Interviewer: The target is the outer-membrane lipoprotein carrier protein of Ferrimonas, or possibly one domain of it: MNKPFYAAALMGLAAMPLTANEADALQQRLAALSQFSAEFEQQAFDFDGQLVQESQGLIALQAPLRFAWEQSEPEPLTLVSDGEAVWYFDPFVEQVTVTPVEQALAQTPLALISSQDSALWAQWQVSKVDGCYQLVQKEQPEITMGICFSGEAIESLTLTDAQGTKTVMSLKAFSDQPVAAERFVFEPADGVFIDDQR

The starting binder is a nanobody, numbered sequentially rather than by an antibody scheme: QVQLVESGGGLVQAGGSLRLSCAASGFTYPVWRMEWYRQAPGKEREGVGAIFTTGHGTRYADSVKGRFTISRDNAKNTVYLQMNSLKPEDTAVYYCNVDTFKNIFNNFSYWGQGTQVTVSA

Backbone model:
């Protein structure tokens, strides 16, 4: 007595999760913004949610890896990347500190904005809610980032670091006009001490 | 939680010496530099001097050169200000300031609560 076994080939039409599309979409949007400038306002909050720093100034970026951060408040500060090194200038002590650019951008939204490196992008799980992308670091999920758009402009950048410090940077007067290459060159004046940590 | 604790202030006669210290703790990123500032009553806060992470670079305001010496103990994250040949004009609250840098988003500046130095004529 052989009952035919219906091999129910469950047609595994389990919808494959479309998990990579938001990372690709974000990367493509950022690739279209190869350079920009803006005014920034930044707030940093500690683990307990207390405001620990406010700052404002100007930011410019030119992929790959070139940026200028010109803070005016609370104290003057200049950070310039020439694409290989970051020059941190403190005019009060007349010193510049020089570090590798990869270190200065590590674990920040600017690393993703300035790079199409697939190994870098593979470190982040990306989701989208309305005009904002949320990024979670795959090996350290307490590290998160946010990138919010208004139209084609970046409206805000956020970072939650491994210690729970949250930094929120709002961008105003956003422009994707060409940025002069001279913005990304720092030449120390005579008498400036150079602390080269490359 | 970041903490800067200044100590060593007090009352001293002109020509005397004091040693200030600032113990820094709770930082999650390398401390790039440690600085001393001061503020006399009714005046703006002014820089006194700085020492860099490597311990090689020091910088002093002209008003204190040759009288004040900055040093640091990197193992304790502590900076010292040795103040010699003190003058009544050195009377101020002295503040420790610490700069950290990990990346462009985590480049914070921290201030202590200050310690009073009073130099009597």
């Amino acid at each position: 007595m052989n009952k035919p076994f219906y091999a129910a080939a469950l047609m595994g039409l389990a919808a494959m999760p479309l998990t990579a599309n938001e990372a690709d979409a974000l990367q493509q949007r950022l690739a279209a913004l190869s350079q920009f400038s803006a005014e920034f306002e930044q707030q940093a909050f500690d683990f307990d949610g207390q405001l620990v720093q406010e700052s404002q100034g100007l930011i410019a970026l030119q992929a790959p890896l070139r940026f200028a951060w010109e803070q005016s408040e609370p104290e003057p500060l200049t950070l310039v990347s020439d694409g290989e090194a970051v020059w941190y200038f403190d005019p009060f002590v007349e010193q510049v500190t020089v570090t590798p650019v990869e270190q200065a951008l590590a674990q920040t939204p600017l690393a993703l904005i300035s790079s199409q490196d697939s190994a870098l992008w593979a470190q982040w799980q990306v989701s989208k809610v309305d005009g904002c992308y949320q990024l979670v670091q795959k090996e350290q999920p307490e590290i998160t980032m946010g990138i919010c758009f208004s139209g084609e402009a970046i409206e805000s950048l956020t970072l939650t670091d491994a210690q729970g410090t949250k930094t929120v940077m709002s961008l105003k007067a956003f422009s994707d006009q060409p940025v002069a290459a001279e913005r990304f060159v720092f030449e120390p004046a005579d008498g400036v001490f150079i602390d080269d940590q490359r | 939680q970041v903490q800067l604790v200044e100590s060593g202030g007090g009352l001293v006669q002109a020509g005397g010496s004091l040693r200030l210290s600032c113990a820094a703790s709770g930082f999650t990123y390398p401390v790039w530099r440690m600085e001393w500032y001061r503020q006399a009553p009714g005046k703006e806060r002014e820089g006194v001097g700085a020492i860099f992470t490597t311990g090689h670079g020091t910088r002093y305001a002209d008003s204190v050169k040759g009288r004040f010496t900055i040093s640091r103990d990197n193992a304790k994250n502590t900076v010292y200000l040795q103040m010699n040949s003190l003058k009544p004009e050195d009377t101020a609250v002295y503040y420790c300031n610490v700069d950290t840098f990990k990346n462009i988003f985590n480049n914070f500046s921290y201030w202590g609560q200050g310690t009073q130095v009073t130099v009597s004529a």

What is the site like?

Designer: Target strands and a helix form a hydrophobic surface around W69, L110 and L157, with acidic D90 and D161 nearby. All structures and outcomes here are computed, not measured.

Interviewer: The first mutant is Y29R, in the binder's CDR1. The tyrosine hydrogen-bonds to target D161.

Designer: It underperforms in silico, so the start remains the current lead. No reliable pose emerges, which leaves the cause unclear.

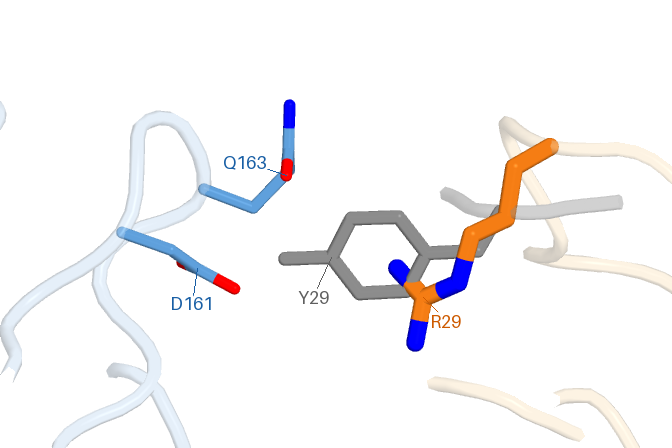
Y29R near target D161 and Q163, with the old side chain gray, the new one orange and target residues blue. Dashes in these pictures mark polar contacts in a single prediction; only those that persist from model to model count as bonds in the text.

Interviewer: What about F108A in CDR3? That ring rests against target A44, Q53 and T165.

Designer: A predicted loss. Alanine only grazes target V52 and Q53, and the binder shifts. A methyl group probably leaves too much space unfilled.

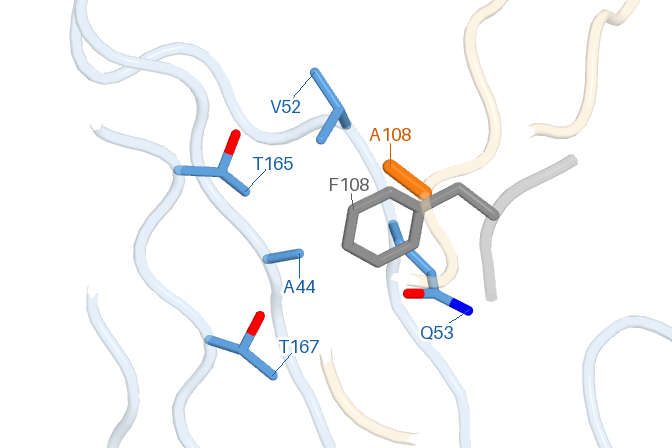
F108A with target A44, V52, Q53 and T165.

Interviewer: Now Y29F with I104R. Besides the tyrosine's hydrogen bond, this involves a CDR3 isoleucine that nestles against target F67, W69 and L110 and pairs backbones with target A104.

Designer: The pair ranks far lower and has no trustworthy pose. This mutant alone cannot separate the two substitutions.

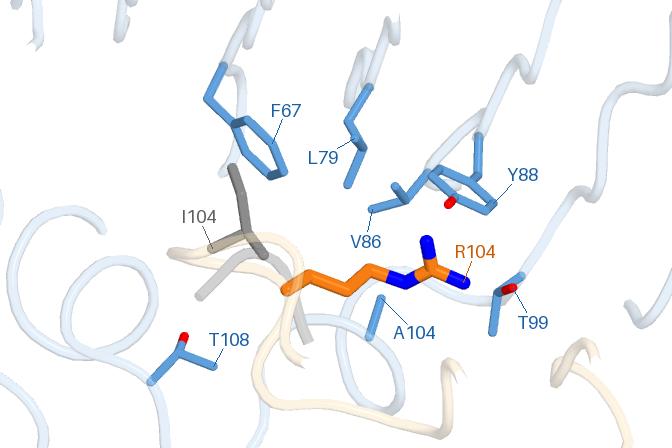
I104R in the double mutant, with target F67, L79 and Y88.

Interviewer: And I104R by itself, replacing that same isoleucine?

Designer: A large predicted loss, again without a dependable pose. Burying a charge among hydrophobic residues is the likely problem. This substitution suffices for a large loss, so the effect of Y29F stays unknown.

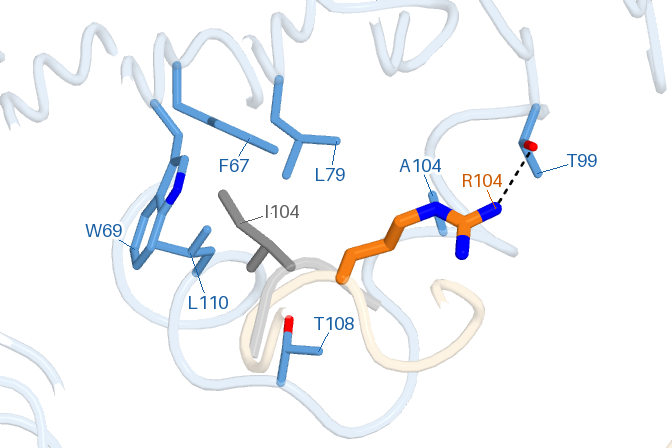
I104R with target F67, W69, L79 and L110.

Interviewer: G47W changes a framework glycine that just brushes target F92.

Designer: That ranks lower. Tryptophan does lean on F92, but the pose shifts and binder A50 leaves target V93. The added bulk may push the interface out of register.

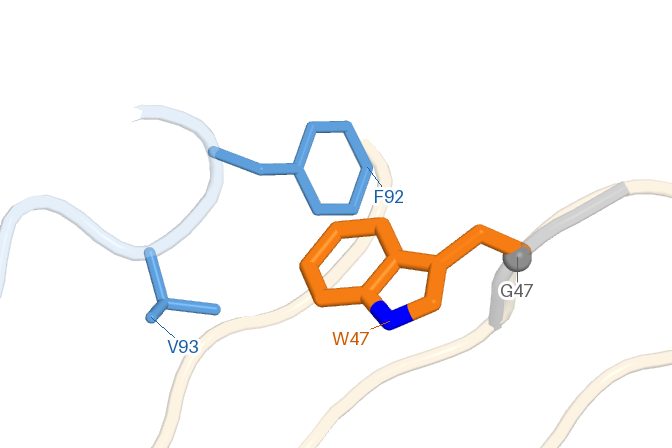
G47W near target F92 and V93, with the old binder overlaid on the new pose.

Interviewer: F101M replaces a CDR3 ring lying against target Y88 and A104.

Designer: It underperforms badly in silico and cannot be placed with confidence. Methionine is hydrophobic too, so the flat, rigid ring may be what matters.

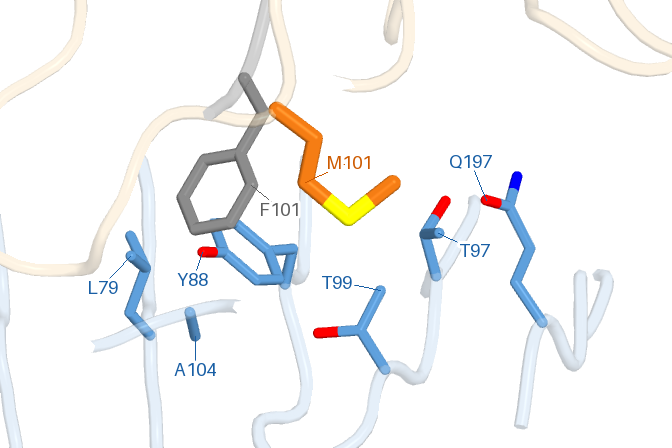
F101M with target L79, Y88 and A104.

Interviewer: How does N107R fare? This CDR3 asparagine only skims target Q53, L77 and L79.

Designer: It outperforms the start in silico and becomes the current lead. Arginine hydrogen-bonds to target Q71, probably because its longer side chain reaches a partner that asparagine cannot.

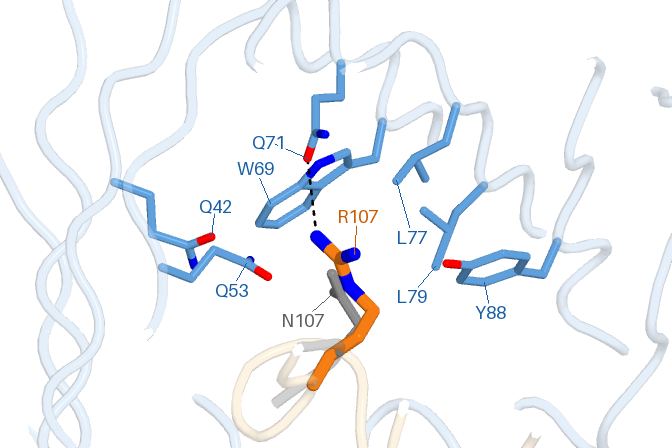
N107R with target Q53, W69, Q71 and L77.

Interviewer: Next is I104P. In the current lead, isoleucine contacts target F67, W69, L79 and L110, with its backbone bonded to target A104.

Designer: A predicted loss, so isoleucine stays. Proline keeps the hydrophobic contacts and makes a backbone hydrogen bond to target Q42. However, it has no amide hydrogen to donate, and both the A104 pairing and binder N103's bond to target A106 disappear. In this pose, that trade seems unfavorable.

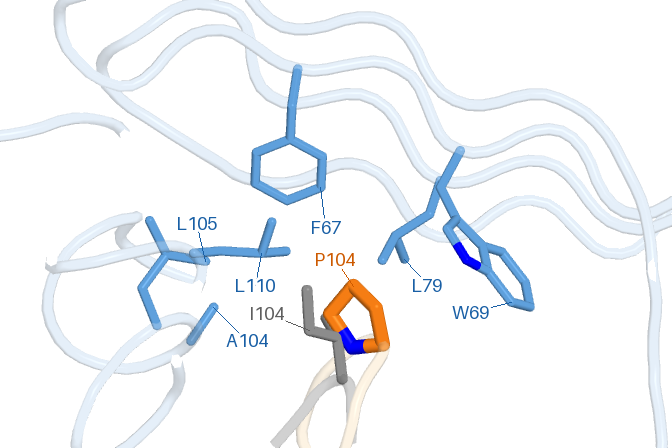
I104P with target F67, W69, L79 and L110.

Interviewer: K102E reverses a CDR3 charge that has only glancing contact with target Q103, D161 and Q163.

Designer: It ranks about level and is not kept. Glutamate sits near the like charge of D161, while binder N106 gains a hydrogen bond to target T167. The effects may cancel, or the position may matter little.

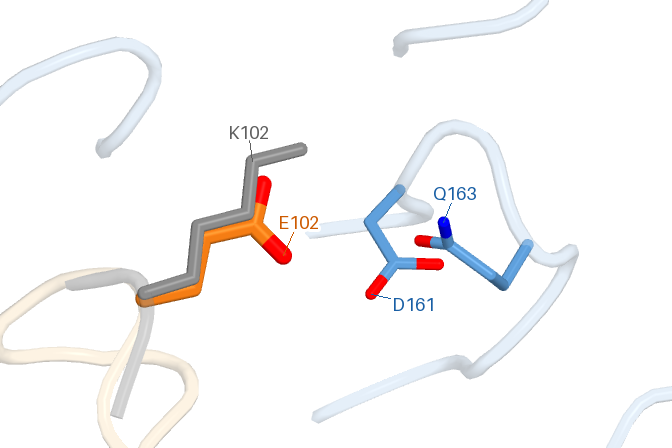
K102E with target D161 and Q163.

Interviewer: Take N106P with R107N, both in CDR3. N106 sits against target D161 and hydrogen-bonds to it, while R107 bonds to target Q71.

Designer: Together they rank much lower, in a different pose. Proline lies against target A104, L105 and T108, and asparagine finds no steady partner. Losing those polar anchors and stiffening the loop could both contribute.

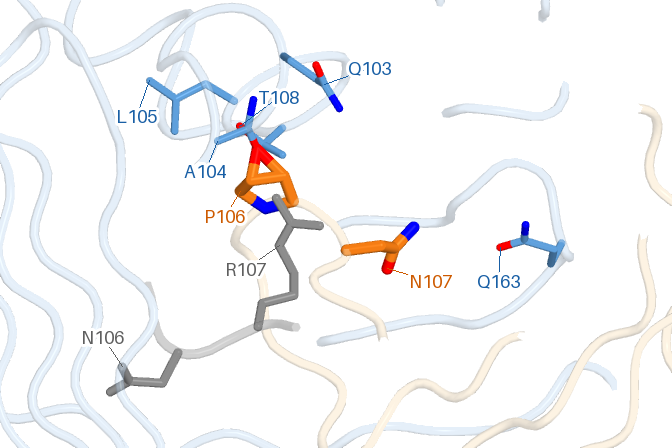
N106P and R107N near target A104, L105 and T108, with the old binder overlaid on the new pose.

Interviewer: What about R107P, at the same arginine that bonds to target Q71?

Designer: The predicted loss is large, and no convincing pose appears. Proline cannot offer that side-chain bond and may also distort the loop.

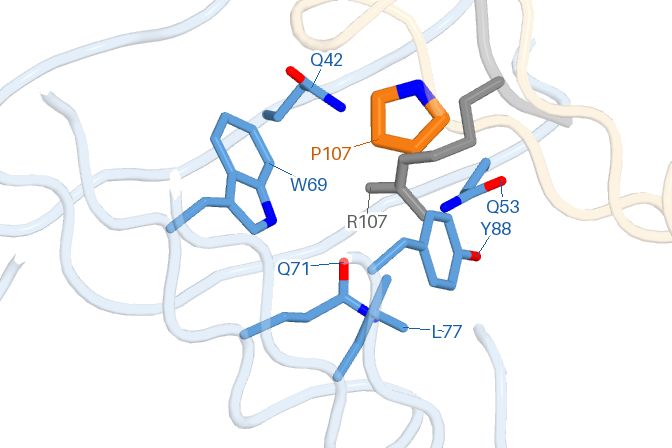
R107P with target Q53, W69 and Q71.

Interviewer: S109T alters a CDR3 serine at the fringe of target Q53.

Designer: Essentially no predicted change, and serine stays. Threonine only brushes target Q53 and E75, so its extra methyl apparently has little to engage.

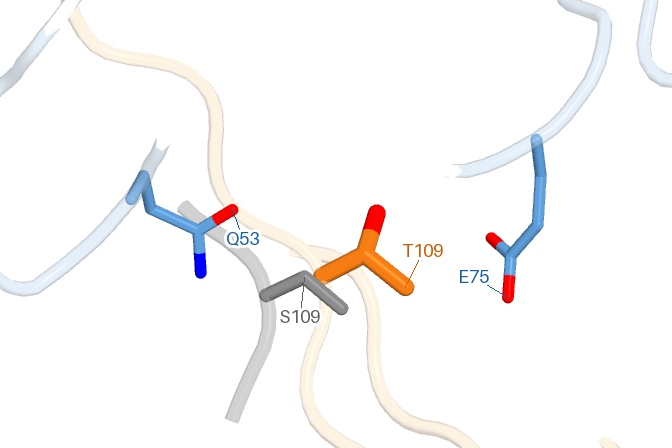
S109T with target Q53 and E75.

Interviewer: How does Y29R do in the current lead? Here the tyrosine lies against target D161 and hydrogen-bonds to it and to T165.

Designer: It ranks lower here too. Arginine forms a salt bridge with D161 and keeps the T165 bond, but binder R107 trades target Q71 for Y88. Perhaps an exposed ion pair does not make up for the ring.

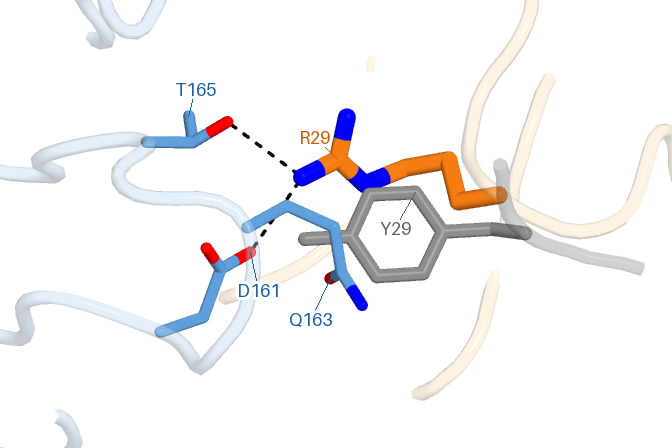
Y29R with target D161, Q163 and T165.

Interviewer: Now F52A with D99R. The CDR2 phenylalanine covers target V93 and Q95, and the CDR3 aspartate has no steady contact.

Designer: A predicted gain, and both enter the current lead. The pose shifts: alanine still meets V93, binder R99 and R33 form salt bridges with target E75, and binder Y29 loses its hydrogen bonds. A better charge match and a smaller side chain may allow this seating, but neither substitution is isolated.

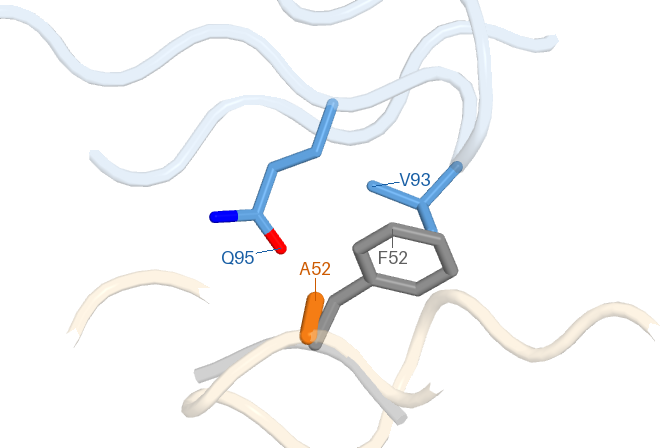
F52A with target V93 and Q95, with the old binder overlaid on the new pose.

Interviewer: And I104P on this background? Isoleucine now touches target F67, L79, A104, L105 and L110, still pairing backbones with A104.

Designer: This time it outperforms the current lead in silico and is carried forward. Proline sits against target W69, L79 and L110, and its backbone bonds to Q42. Binder N103 takes up a bond to the backbone of target A104, and binder Y29 regains target D161. The shifted pose plausibly lets neighbors compensate for proline, which would explain why the same substitution fares differently.

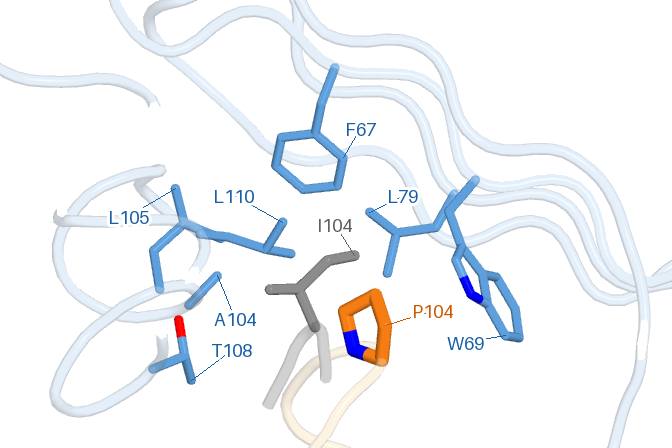
I104P with target W69, L79, A104 and L110.

Interviewer: F108I replaces the ring now lying against target A44, V52 and T165.

Designer: The two rank about equally, so phenylalanine stays. Isoleucine holds only T165, while binder F101 picks up target W69. Given the alanine result, hydrophobic bulk may count for more here than aromaticity.

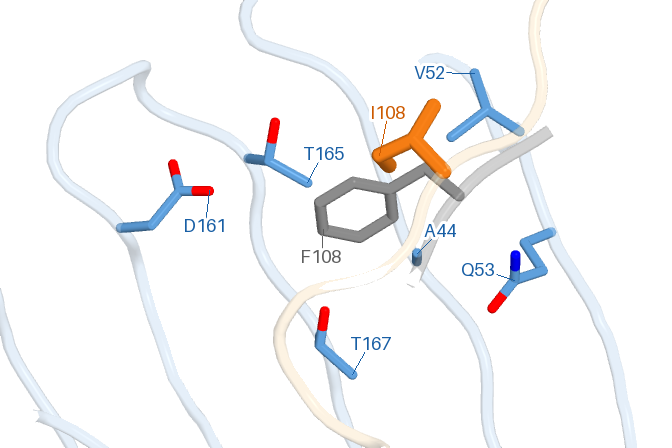
F108I with target A44, V52 and T165.

Interviewer: Which design is best overall?

Designer: The one with F52A, D99R, I104P and N107R. It ranks far higher than the start, and its interface is confidently predicted: QVQLVESGGGLVQAGGSLRLSCAASGFTYPVWRMEWYRQAPGKEREGVGAIATTGHGTRYADSVKGRFTISRDNAKNTVYLQMNSLKPEDTAVYYCNVRTFKNPFNRFSYWGQGTQVTVSA

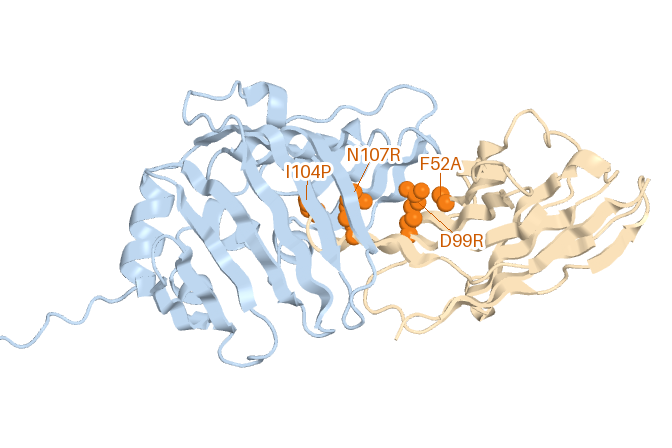
The final complex, with the target pale blue, the binder pale orange and side chains that differ from the start as orange spheres.

Interviewer: So what does this target want from a binder?

Designer: The predictions favor a hydrophobic CDR3 core: an aromatic ring at 101 against target Y88, a nonpolar residue at 104 beside target W69 and L110, and bulk at 108. Binder F105, never varied, fills the patch around target P109, L157 and M169. Whether isoleucine or proline suits 104 depends on the surrounding design.

Around that core, they favor arginine at 107 reaching target Q71, tyrosine at 29 beside target D161, and arginine at 99 facing target E75, paired with alanine at 52. Binder positions 102 and 109 tolerate the substitutions tried. The predictions argue against arginine at 104 or 29, methionine at 101, alanine at 108, proline at 107 and tryptophan at framework position 47.